# Side-chain swaps in an antibody Fv against a Klebsiella DUF4354 family protein

Target, a DUF4354 family protein from Klebsiella: MFSRKIKIFSLFLSLMAAGQAISAVKSPDVTVYAQKEGAGSVWNSVTGKAEHLLSYQVTVNNNSSEPLVPGKDNKMCFYLDDNMGKTLMGHGIQLELLSPYKPGESRTGVIYFSSTEPDMLSLPYVKLGLGSQCK

Starting Fv: VH: QVQLVQSGAEVKKPGASVKVSCKASGYPSSLYRINWMRQAPGQGLEWMGWISLLNINTKYADKFQGRVTFTLDTSISTAYMELSRLRSDDTAVYYCARSFIGFPPEFVYWGQGTLVTVSS VL: DVVMTQSPLSLPVTLGQPASISCRSSQSLLDSKGNNLLHWYLQKPGQSPQLLIYKASKRLSGVPDRFSGSGSGTDFTLKISRVEAEDVGVYYCMQALQEPITFGQGTKLEIK

The two are predicted to dock like this:
């Protein structure tokens, strides 16, 4: 079992254009810290391939003055990313991570990533996604 | 969205078998289990066991061991529960619910339930 | 097997009044990480169970704050500070510490 600490900063920016001056809505200042908790492989009898697994302990900090409220209309997810277009969506997100965050609040929980392609588990950044990024 | 949709109500005679389906859609992953519960009329919930979507391993509650079989058809994302040698006290609503393989179960997503009536 | 015992089994309540439901397990539900693996579900009439409270005291996102859970080890309580008409149904506690997974008998909450 390997443990690795990965610090990742995420910034979300929303823009509204209304045919007049464009105002940028300030994104929540959300910090995500991820530490590799475990790694392994398991045989997937259905596909006949090994599934490679990584779990991360993740801490999400809402450093903004605004609440971060996950829900039906604002889904929250986690993904691995290489900042060059490759992503891998996570699964098995502990419910604590999906609760509302008051300004200044932090939550810690575990997430899992799996792939039959080991290259996808080498993506270096754990990022938090909101809304359409979770589809 | 994650959805679990079950097959329709069934009426069976004692000694027969029933097979209930649970189709998963939305956000599929192999890292989940499909759990089965039942609820007799006016009674509480009873856990029957699970099947792993990852490796098709099963766990059966001792009460149902030898009478229940869980199977999976991955081509249509559907889990099945078959209960054999039916008795009148097997009359119940049968539910499927999803749990993640890496945590103790927290059943957030449930099927709508399937009424199975066993009568002479 | 872990036996889950709820009381009361029938709970008529006047709208706007508090309600309290007790759940007792035959053994401690604390895991090695200090979590109480006890969850509360509501089954509204004609519906599947829905998760309200997980790990004894944590509210699922979207659950009103009038619902609260408390307790540790073997004794747990679900409280509704002011009952509303939409709260009608059967409440179940469930232990997730060990298989077989077991539920309490249910508490039927009704408006009187």
């Amino acid at each position: 079992m390997f443990s690795r600490k990965i610090k990742i900063f995420s910034l979300f920016l929303s823009l509204m254009a209304a045919g007049q001056a464009i105002s940028a809505v300030k994104s929540p200042d959300v910090t995500v810290y991820a530490q590799k908790e475990g790694a392994g492989s398991v045989w997937n009898s259905v596909t006949g391939k090994a599934e490679h697994l990584l779990s991360y302990q993740v801490t999400v900090n809402n450093n903004s003055s605004e609440p971060l409220v996950p829900g039906k209309d604002n889904k929250m997810c986690f993904y691995l990313d290489d900042n060059m277009g490759k992503t891998l969506m996570g699964h098995g997100i502990q419910l604590e991570l999906l609760s509302p965050y008051k300004p200044g609040e932090s939550r810690t929980g575990v997430i899992y990533f799996s792939s039959t392609e080991p290259d996808m588990l080498s993506l270096p950044y754990v990022k938090l996604g909101l809304g359409s990024q979770c589809k | 969205q994650v959805q679990l949709v079950q097959s329709g109500a069934e009426v069976k005679k004692p000694g027969a078998s029933v097979k209930v389906s649970c189709k998963a859609s939305g956000y599929p992953s192999s890292l989940y289990r499909i759990n089965w519960m039942r609820q007799a009329p006016g009674q509480g919930l009873e856990w029957m066991g699970w099947i792993s979507l990852l490796n098709i391993n099963t766990k059966y509650a001792d009460k149902f061991q030898g009478r229940v079989t869980f199977t999976l058809d991955t081509s249509i994302s559907t889990a099945y529960m078959e209960l054999s040698r039916l008795r009148s006290d097997d009359t119940a609503v049968y539910y499927c619910a999803r749990s993640f393989i890496g945590f103790p179960p927290e059943f957030v997503y449930w099927g709508q339930g399937t009424l199975v009536t066993v009568s002479s | 097997d872990v036996v889950m015992t709820q009381s009361p089994l029938s709970l008529p309540v006047t709208l706007g009044q508090p309600a309290s439901i007790s759940c007792r397990s035959s053994q401690s539900l604390l895991d090695s990480k200090g979590n109480n693996l006890l969850h509360w579900y509501l089954q509204k009439p004609g519906q599947s169970p829905q998760l309200l409270i997980y790990k004894a005291s944590k509210r699922l996102s979207g659950v009103p704050d009038r619902f609260s859970g408390s307790g540790s080890g073997t004794d747990f309580t679900l409280k509704i500070s002011r009952v509303e008409a939409e709260d009608v149904g059967v409440y179940y506690c469930m232990q997730a510490l060990q298989e077989p997974i077991t539920f309490g008998q249910g508490t039927k909450l009704e408006i009187k």

Nothing here is measured, and all structures and effects on binding are a model's predictions.

## The heavy-chain loops and CDR-L2

The first candidate swaps N to D at position H:55 and G to F at H:102 (H: and L: mark the binder's heavy and light chains, target residues have no prefix, and each chain is numbered sequentially). H:N55 grazes target W43 and S45, and H:G102 scarcely reaches Y112. The pair is predicted to stabilize the complex and becomes the baseline, the best design so far, on which further swaps are made. H:D55 remains peripheral, whereas H:F102 packs against L53 and Y112, and neighbouring H:F103 gains contact with I93. The new ring probably covers hydrophobic surface that glycine leaves bare, although neither swap is tested alone.

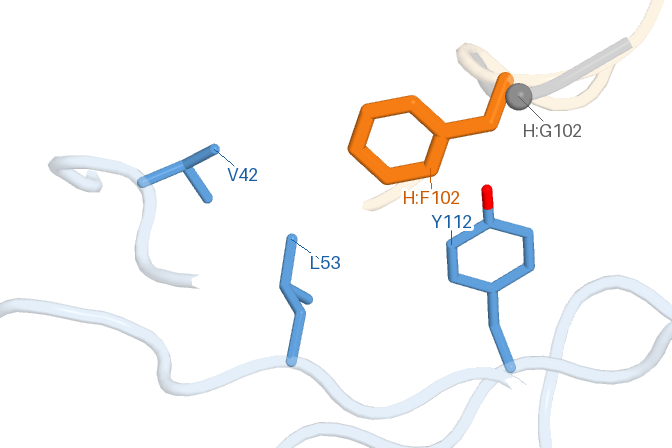
G to F at H:102 beside target V42, L53 and Y112, with the old residue in gray, the new in orange and the target's residues in blue. Here and below, any dashes link polar atoms that lie close in one sampled model; the text goes by what most predictions agree on, which may be fewer bonds.

The next candidate combines E to M at H:106, which rests on target L95, with K to R at L:58, which packs against E96 and forms a salt bridge with it. Here, predicted binding gets much worse, and the baseline stands. Both new residues keep those contacts, while H:F103 loses I93. So small a change in contacts does not readily explain so large a drop.

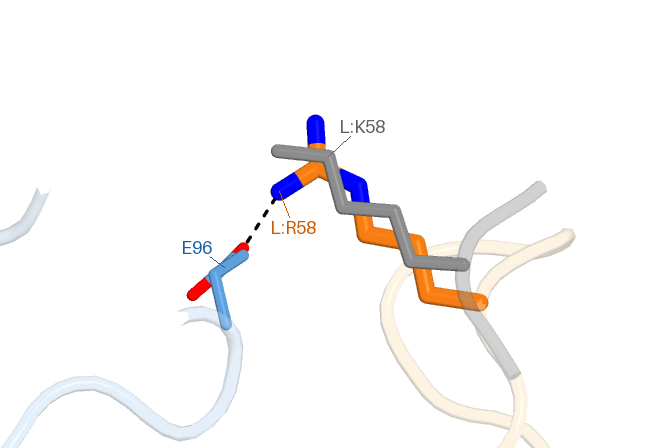
K to R at L:58 beside target E96.

D to H at H:55 is tried with S to F at L:61. The aspartate skims W43 and S45, and the serine touches P100 and hydrogen-bonds to the P70 backbone. The computed consequence for complex formation is negligible, and neither swap is kept. H:H55 gains a hydrogen bond to the W43 backbone, while L:F61 gives up the bond to P70 and lies against N74 and P100. Gains and losses may cancel.

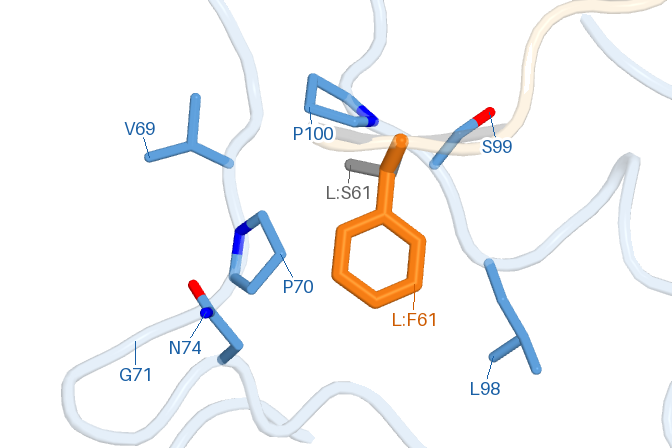
S to F at L:61 among target residues including P70, N74 and P100.

Another candidate makes E to D at H:106, against target L95, and L to N at L:37, which has no persistent target contact. These swaps leave predicted binding essentially as it is, so the baseline is retained. The shorter acid still reaches L95 and L:N37 makes no stable contact, consistent with a largely unaltered interface.

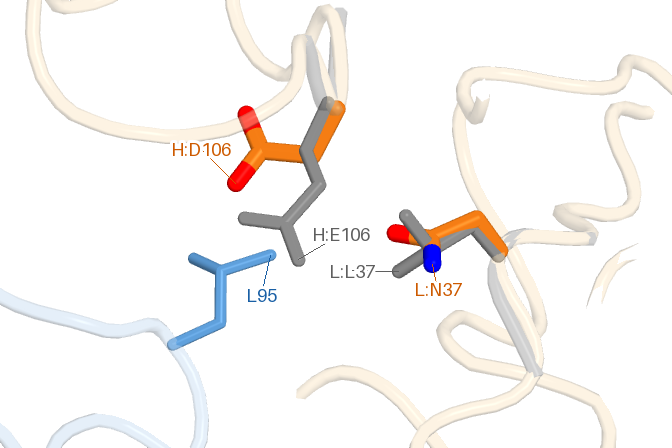
E to D at H:106 and L to N at L:37, with target L95.

## CDR-H2 and the CDR-H3 contacts around Y112

L to T at H:54 accompanies F to W at H:100. The leucine sits against target V42 and N44, with a backbone-to-backbone hydrogen bond to S45, and the phenylalanine covers H91, G92 and Y112. This variant is predicted to bind far less tightly than the baseline and is dropped. H:T54 retains only V42, and H:W100 loses Y112. Threonine may be too short to replace leucine, and the larger indole may fit poorly, but their shares of the loss cannot be separated.

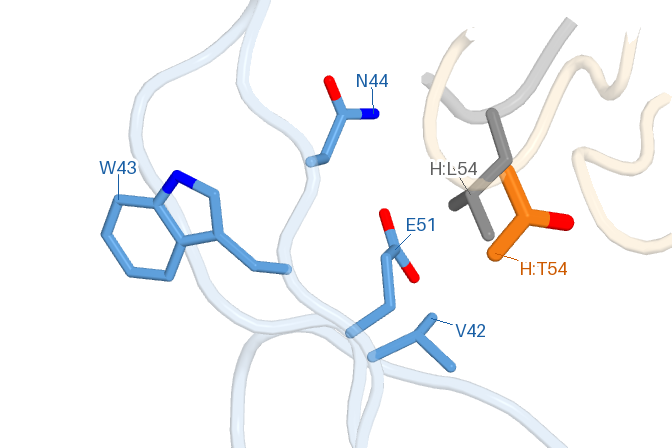
L to T at H:54 beside target V42, W43, N44 and E51.

The following candidate swaps L to F at H:54, beside V42, N44 and S45, and F to N at H:102, whose ring lies on target L53 and Y112. In the model it engages the target far less strongly than the baseline, and it is set aside. No reliable pose emerges, so the new contacts are unknown. Plausibly, a small polar amide cannot replace the ring's hydrophobic packing, or phenylalanine does not fit the leucine's site.

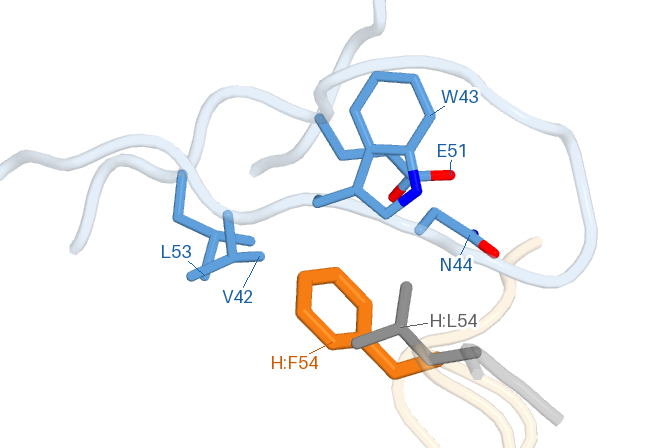
L to F at H:54, with target residues including V42, N44 and L53.

N to K at H:57, a position without lasting target contact, is paired with E to D at H:106, next to L95. The pair stabilizes the predicted complex, and both swaps enter the baseline. H:K57 finds no steady partner and H:D106 still touches L95, so the contacts do not explain the gain. The same swap at H:106 was neutral alongside L:N37, which may point to the lysine, to the combination, or to a cost of that earlier partner.

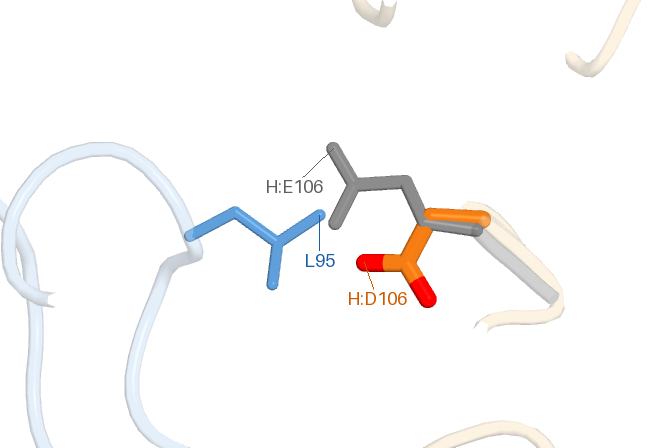
E to D at H:106 beside target L95.

On this baseline, F to Q at H:103 joins V to I at H:108. The phenylalanine spans target G92, I93, Q94, V110 and Y112, and the valine meets L95. With these swaps, modelled binding gets much worse, and they are discarded. H:I108 keeps L95, but H:Q103 offers only a hydrogen bond to Y112. Hydrogen bonds also disappear between H:S30 and N44, and between L:Y54 and the backbone of L95 and E96. Losing the ring's broad packing probably unsettles the wider interface, though the bulkier isoleucine may contribute.

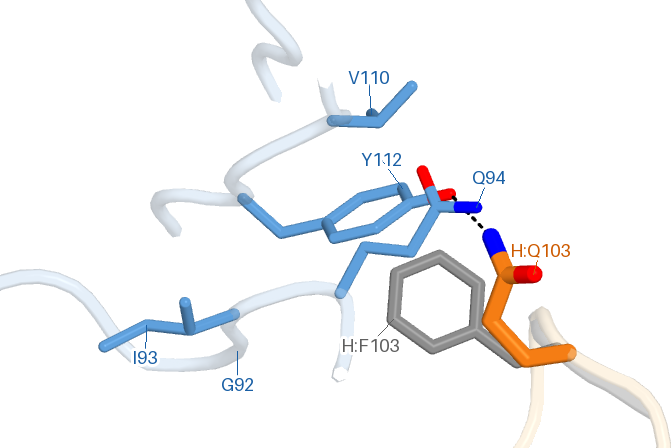
F to Q at H:103 beside target G92, I93, Q94, V110 and Y112.

The same ring changes from F to H at H:103, together with D to N at H:55, where the aspartate just brushes S45. The computed result is a loss of binding, and the baseline holds. H:H103 keeps G92 and Q94 but not I93, V110 or Y112, while H:N55 stays marginal. H:Y32 picks up H91 and a hydrogen bond to the G92 backbone, and H:S30 loses its bond to N44. A smaller, more polar ring seems less suited to the hydrophobic part of this patch.

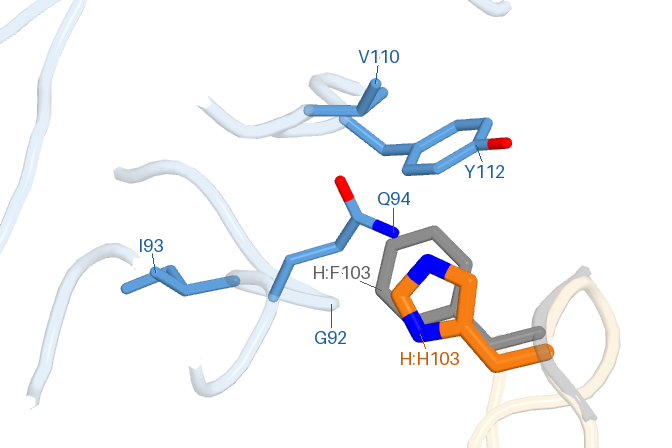
F to H at H:103 beside target G92, I93, Q94, V110 and Y112.

## Around target L95 and E96

One candidate replaces both D to L at H:55, at the fringe near S45, and D to S at H:106, which leans on L95. The swaps reduce predicted binding and are not carried forward. H:L55 only grazes W43 and S45, H:S106 hardly reaches L95, and H:F103 loses V110. Looser CDR-H3 packing is a plausible cause, and the removal of negative charge may also matter.

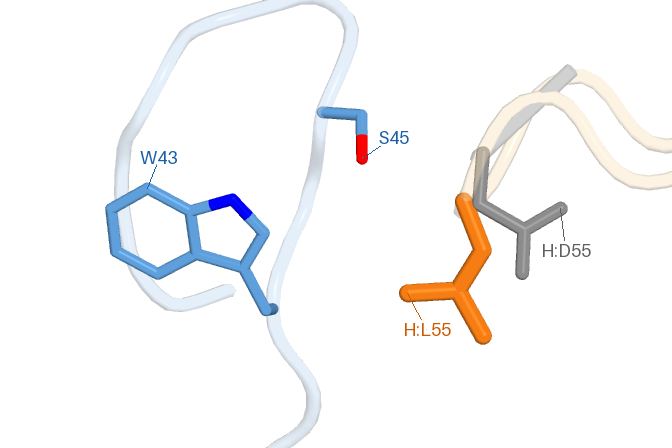
D to L at H:55 beside target W43 and S45.

Next come D to L at H:106, against L95, and K to L at L:58, a salt-bridge partner of E96. The variant is expected to bind far less tightly than the baseline and is rejected. Each leucine still touches its target neighbour, but the salt bridge is gone and H:V108 loses L95. Leucine cannot complement the glutamate's charge, which probably contributes, and a hydrophobic residue at H:106 may carry its own cost.

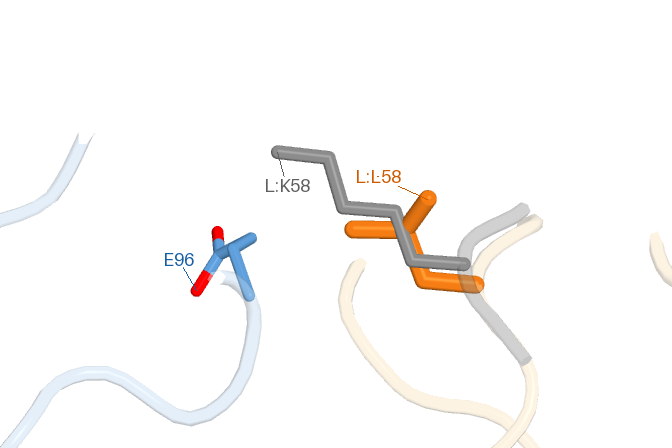
K to L at L:58 beside target E96.

D to W at H:106, again at L95, is combined with Y to I at L:54. This framework tyrosine lies against L95 and E96 and hydrogen-bonds to their backbone and to S99. Modelled engagement is far weaker than for the baseline, which remains in place. The variant cannot be positioned on the target with confidence. Isoleucine lacks the tyrosine's ring and hydroxyl, and tryptophan may crowd L95, so either could be responsible.

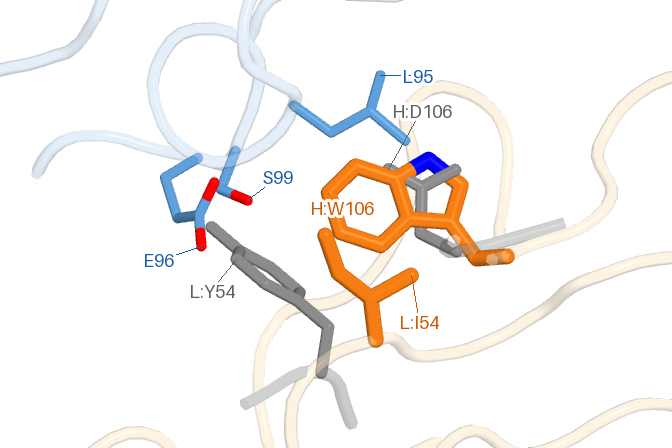
Y to I at L:54 and D to W at H:106, with target L95, E96 and S99.

## The target segment from V42 to V46

I to A at H:56 shortens a side chain resting on V46, and A to G at L:96 alters a position with no consistent target contact. The pair leaves the predicted stability of the complex about unchanged and is not adopted. H:A56 only skims V46, and L:G96 gains no partner. Close packing at H:56 appears to contribute little.

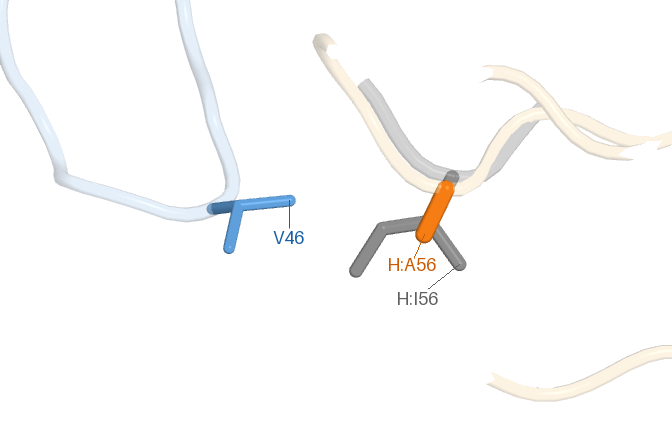
I to A at H:56 beside target V46.

A further candidate makes L to V at H:31, which contacts target L53, and L to Y at H:54, which meets V42, N44 and the S45 backbone. In this case computed binding gets much worse, and both leucines stay. H:V31 makes only glancing contact with L53, H91 and S114. H:Y54 keeps V42 and forms a backbone hydrogen bond with N44, but loses the packing on N44 and the bond to S45, while H:S30 also loses N44. Valine may be too short, and tyrosine may shift CDR-H2 along the target segment.

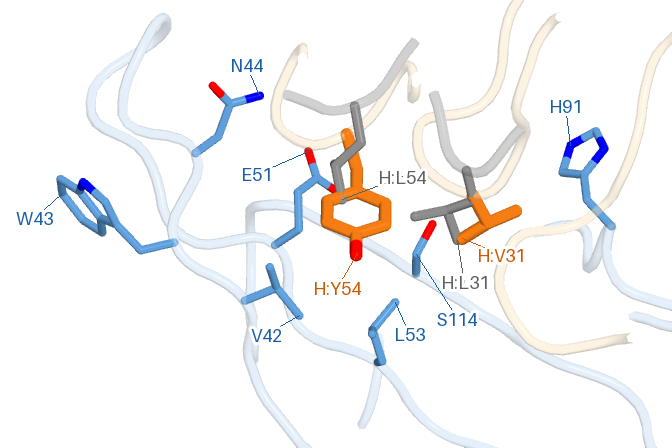
L to Y at H:54 and L to V at H:31, with target residues including V42, N44, L53, H91 and S114.

I to R at H:56, over V46, comes with K to N at H:57, where the lysine has no stable partner. The predicted effect on complex formation is close to none, and the baseline is kept. H:R56 still lies on V46, presumably through its aliphatic stem, and H:N57 makes no steady contact. The lysine thus seems replaceable in this setting, perhaps because arginine supplies a positive charge next door.

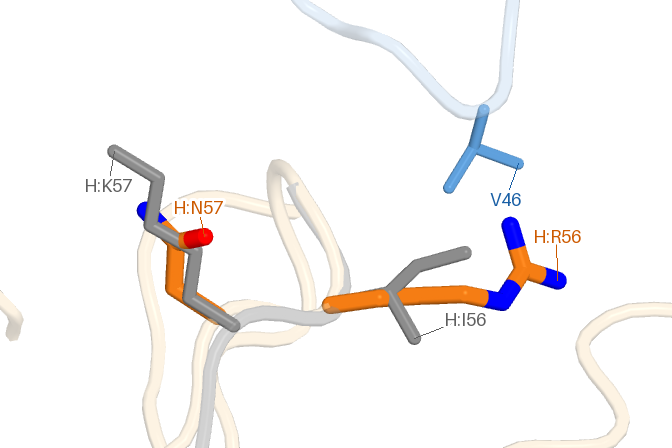
I to R at H:56 and K to N at H:57, with target V46.

## The light-chain framework and CDR-H1

D to E at H:106, beside L95, is tested with Y to K at L:54, whose ring covers L95 and E96 while the residue hydrogen-bonds to their backbone and to S99. Together they sharply reduce predicted binding and are left out. The model settles on no dependable pose. Because glutamate at H:106 is accommodated in earlier baselines, suspicion falls mainly on the flexible, charged lysine, which is unlikely to reproduce the tyrosine's packing and bonding geometry.

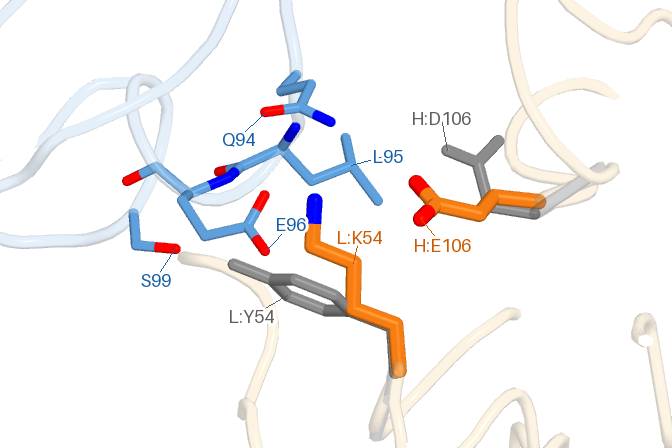
Y to K at L:54 and D to E at H:106, laid onto the baseline's pose beside target Q94, L95, E96 and S99.

L to Y at H:31, which sits on target L53, is joined by L to H at H:53, which lightly touches V46. This variant is predicted to bind about as tightly as the baseline and does not replace it. H:Y31 reaches V42, L53, H91 and S114 and hydrogen-bonds to E51, while H:H53 remains peripheral. However, H:S30 loses its hydrogen bonds to N44 and E51, so the tyrosine's gains may come at its neighbour's expense.

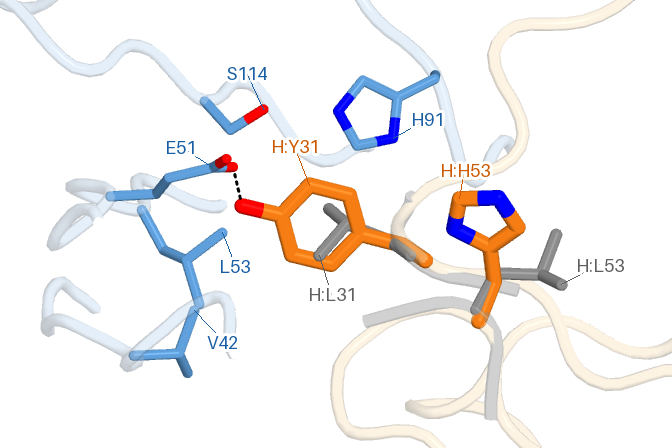
L to Y at H:31 and L to H at H:53, with target V42, E51, L53, H91 and S114.

## The whole interface

The best design overall carries N to D at H:55, N to K at H:57, G to F at H:102 and E to D at H:106, with the light chain unchanged. It is predicted to bind far better than the starting Fv, and its interface is modelled with confidence.

Final Fv: VH: QVQLVQSGAEVKKPGASVKVSCKASGYPSSLYRINWMRQAPGQGLEWMGWISLLDIKTKYADKFQGRVTFTLDTSISTAYMELSRLRSDDTAVYYCARSFIFFPPDFVYWGQGTLVTVSS VL: DVVMTQSPLSLPVTLGQPASISCRSSQSLLDSKGNNLLHWYLQKPGQSPQLLIYKASKRLSGVPDRFSGSGSGTDFTLKISRVEAEDVGVYYCMQALQEPITFGQGTKLEIK

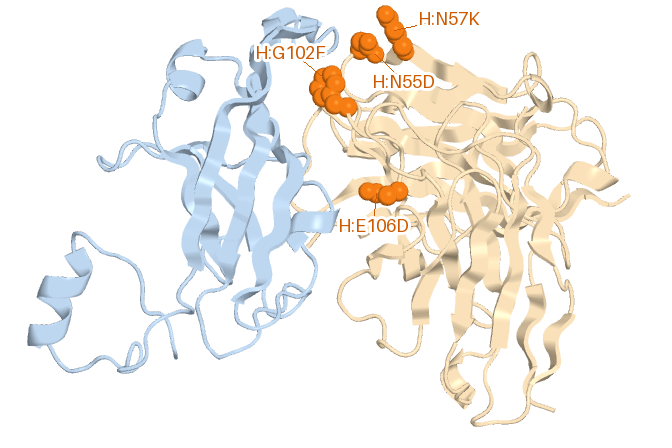
The final complex, with the target in pale blue, the binder in pale orange and the side chains that differ from the start as orange spheres.

The predictions favor phenylalanines at H:100, H:102 and H:103, clustered around target Y112 and extending over L53, V110 and H91 to Q94. At L95 and E96, they favor tyrosine at L:54 for packing and hydrogen bonds, lysine at L:58 for a salt bridge alongside the unvaried L:K55, and an acidic residue at H:106. Against V42 and N44, leucine is preferred at H:54, where its backbone pairs with S45. Positions H:56 and L:61 appear more tolerant, and H:31 accommodates tyrosine.

Since all swaps come in pairs, these preferences remain inferences. The predictions argue against polar replacements for the CDR-H3 rings, tryptophan at H:100, threonine or aromatics at H:54, hydrophobic residues at H:106, and replacing L:Y54 or L:K58. Extra contacts bring no evident predicted gain where existing hydrogen bonds are lost in exchange.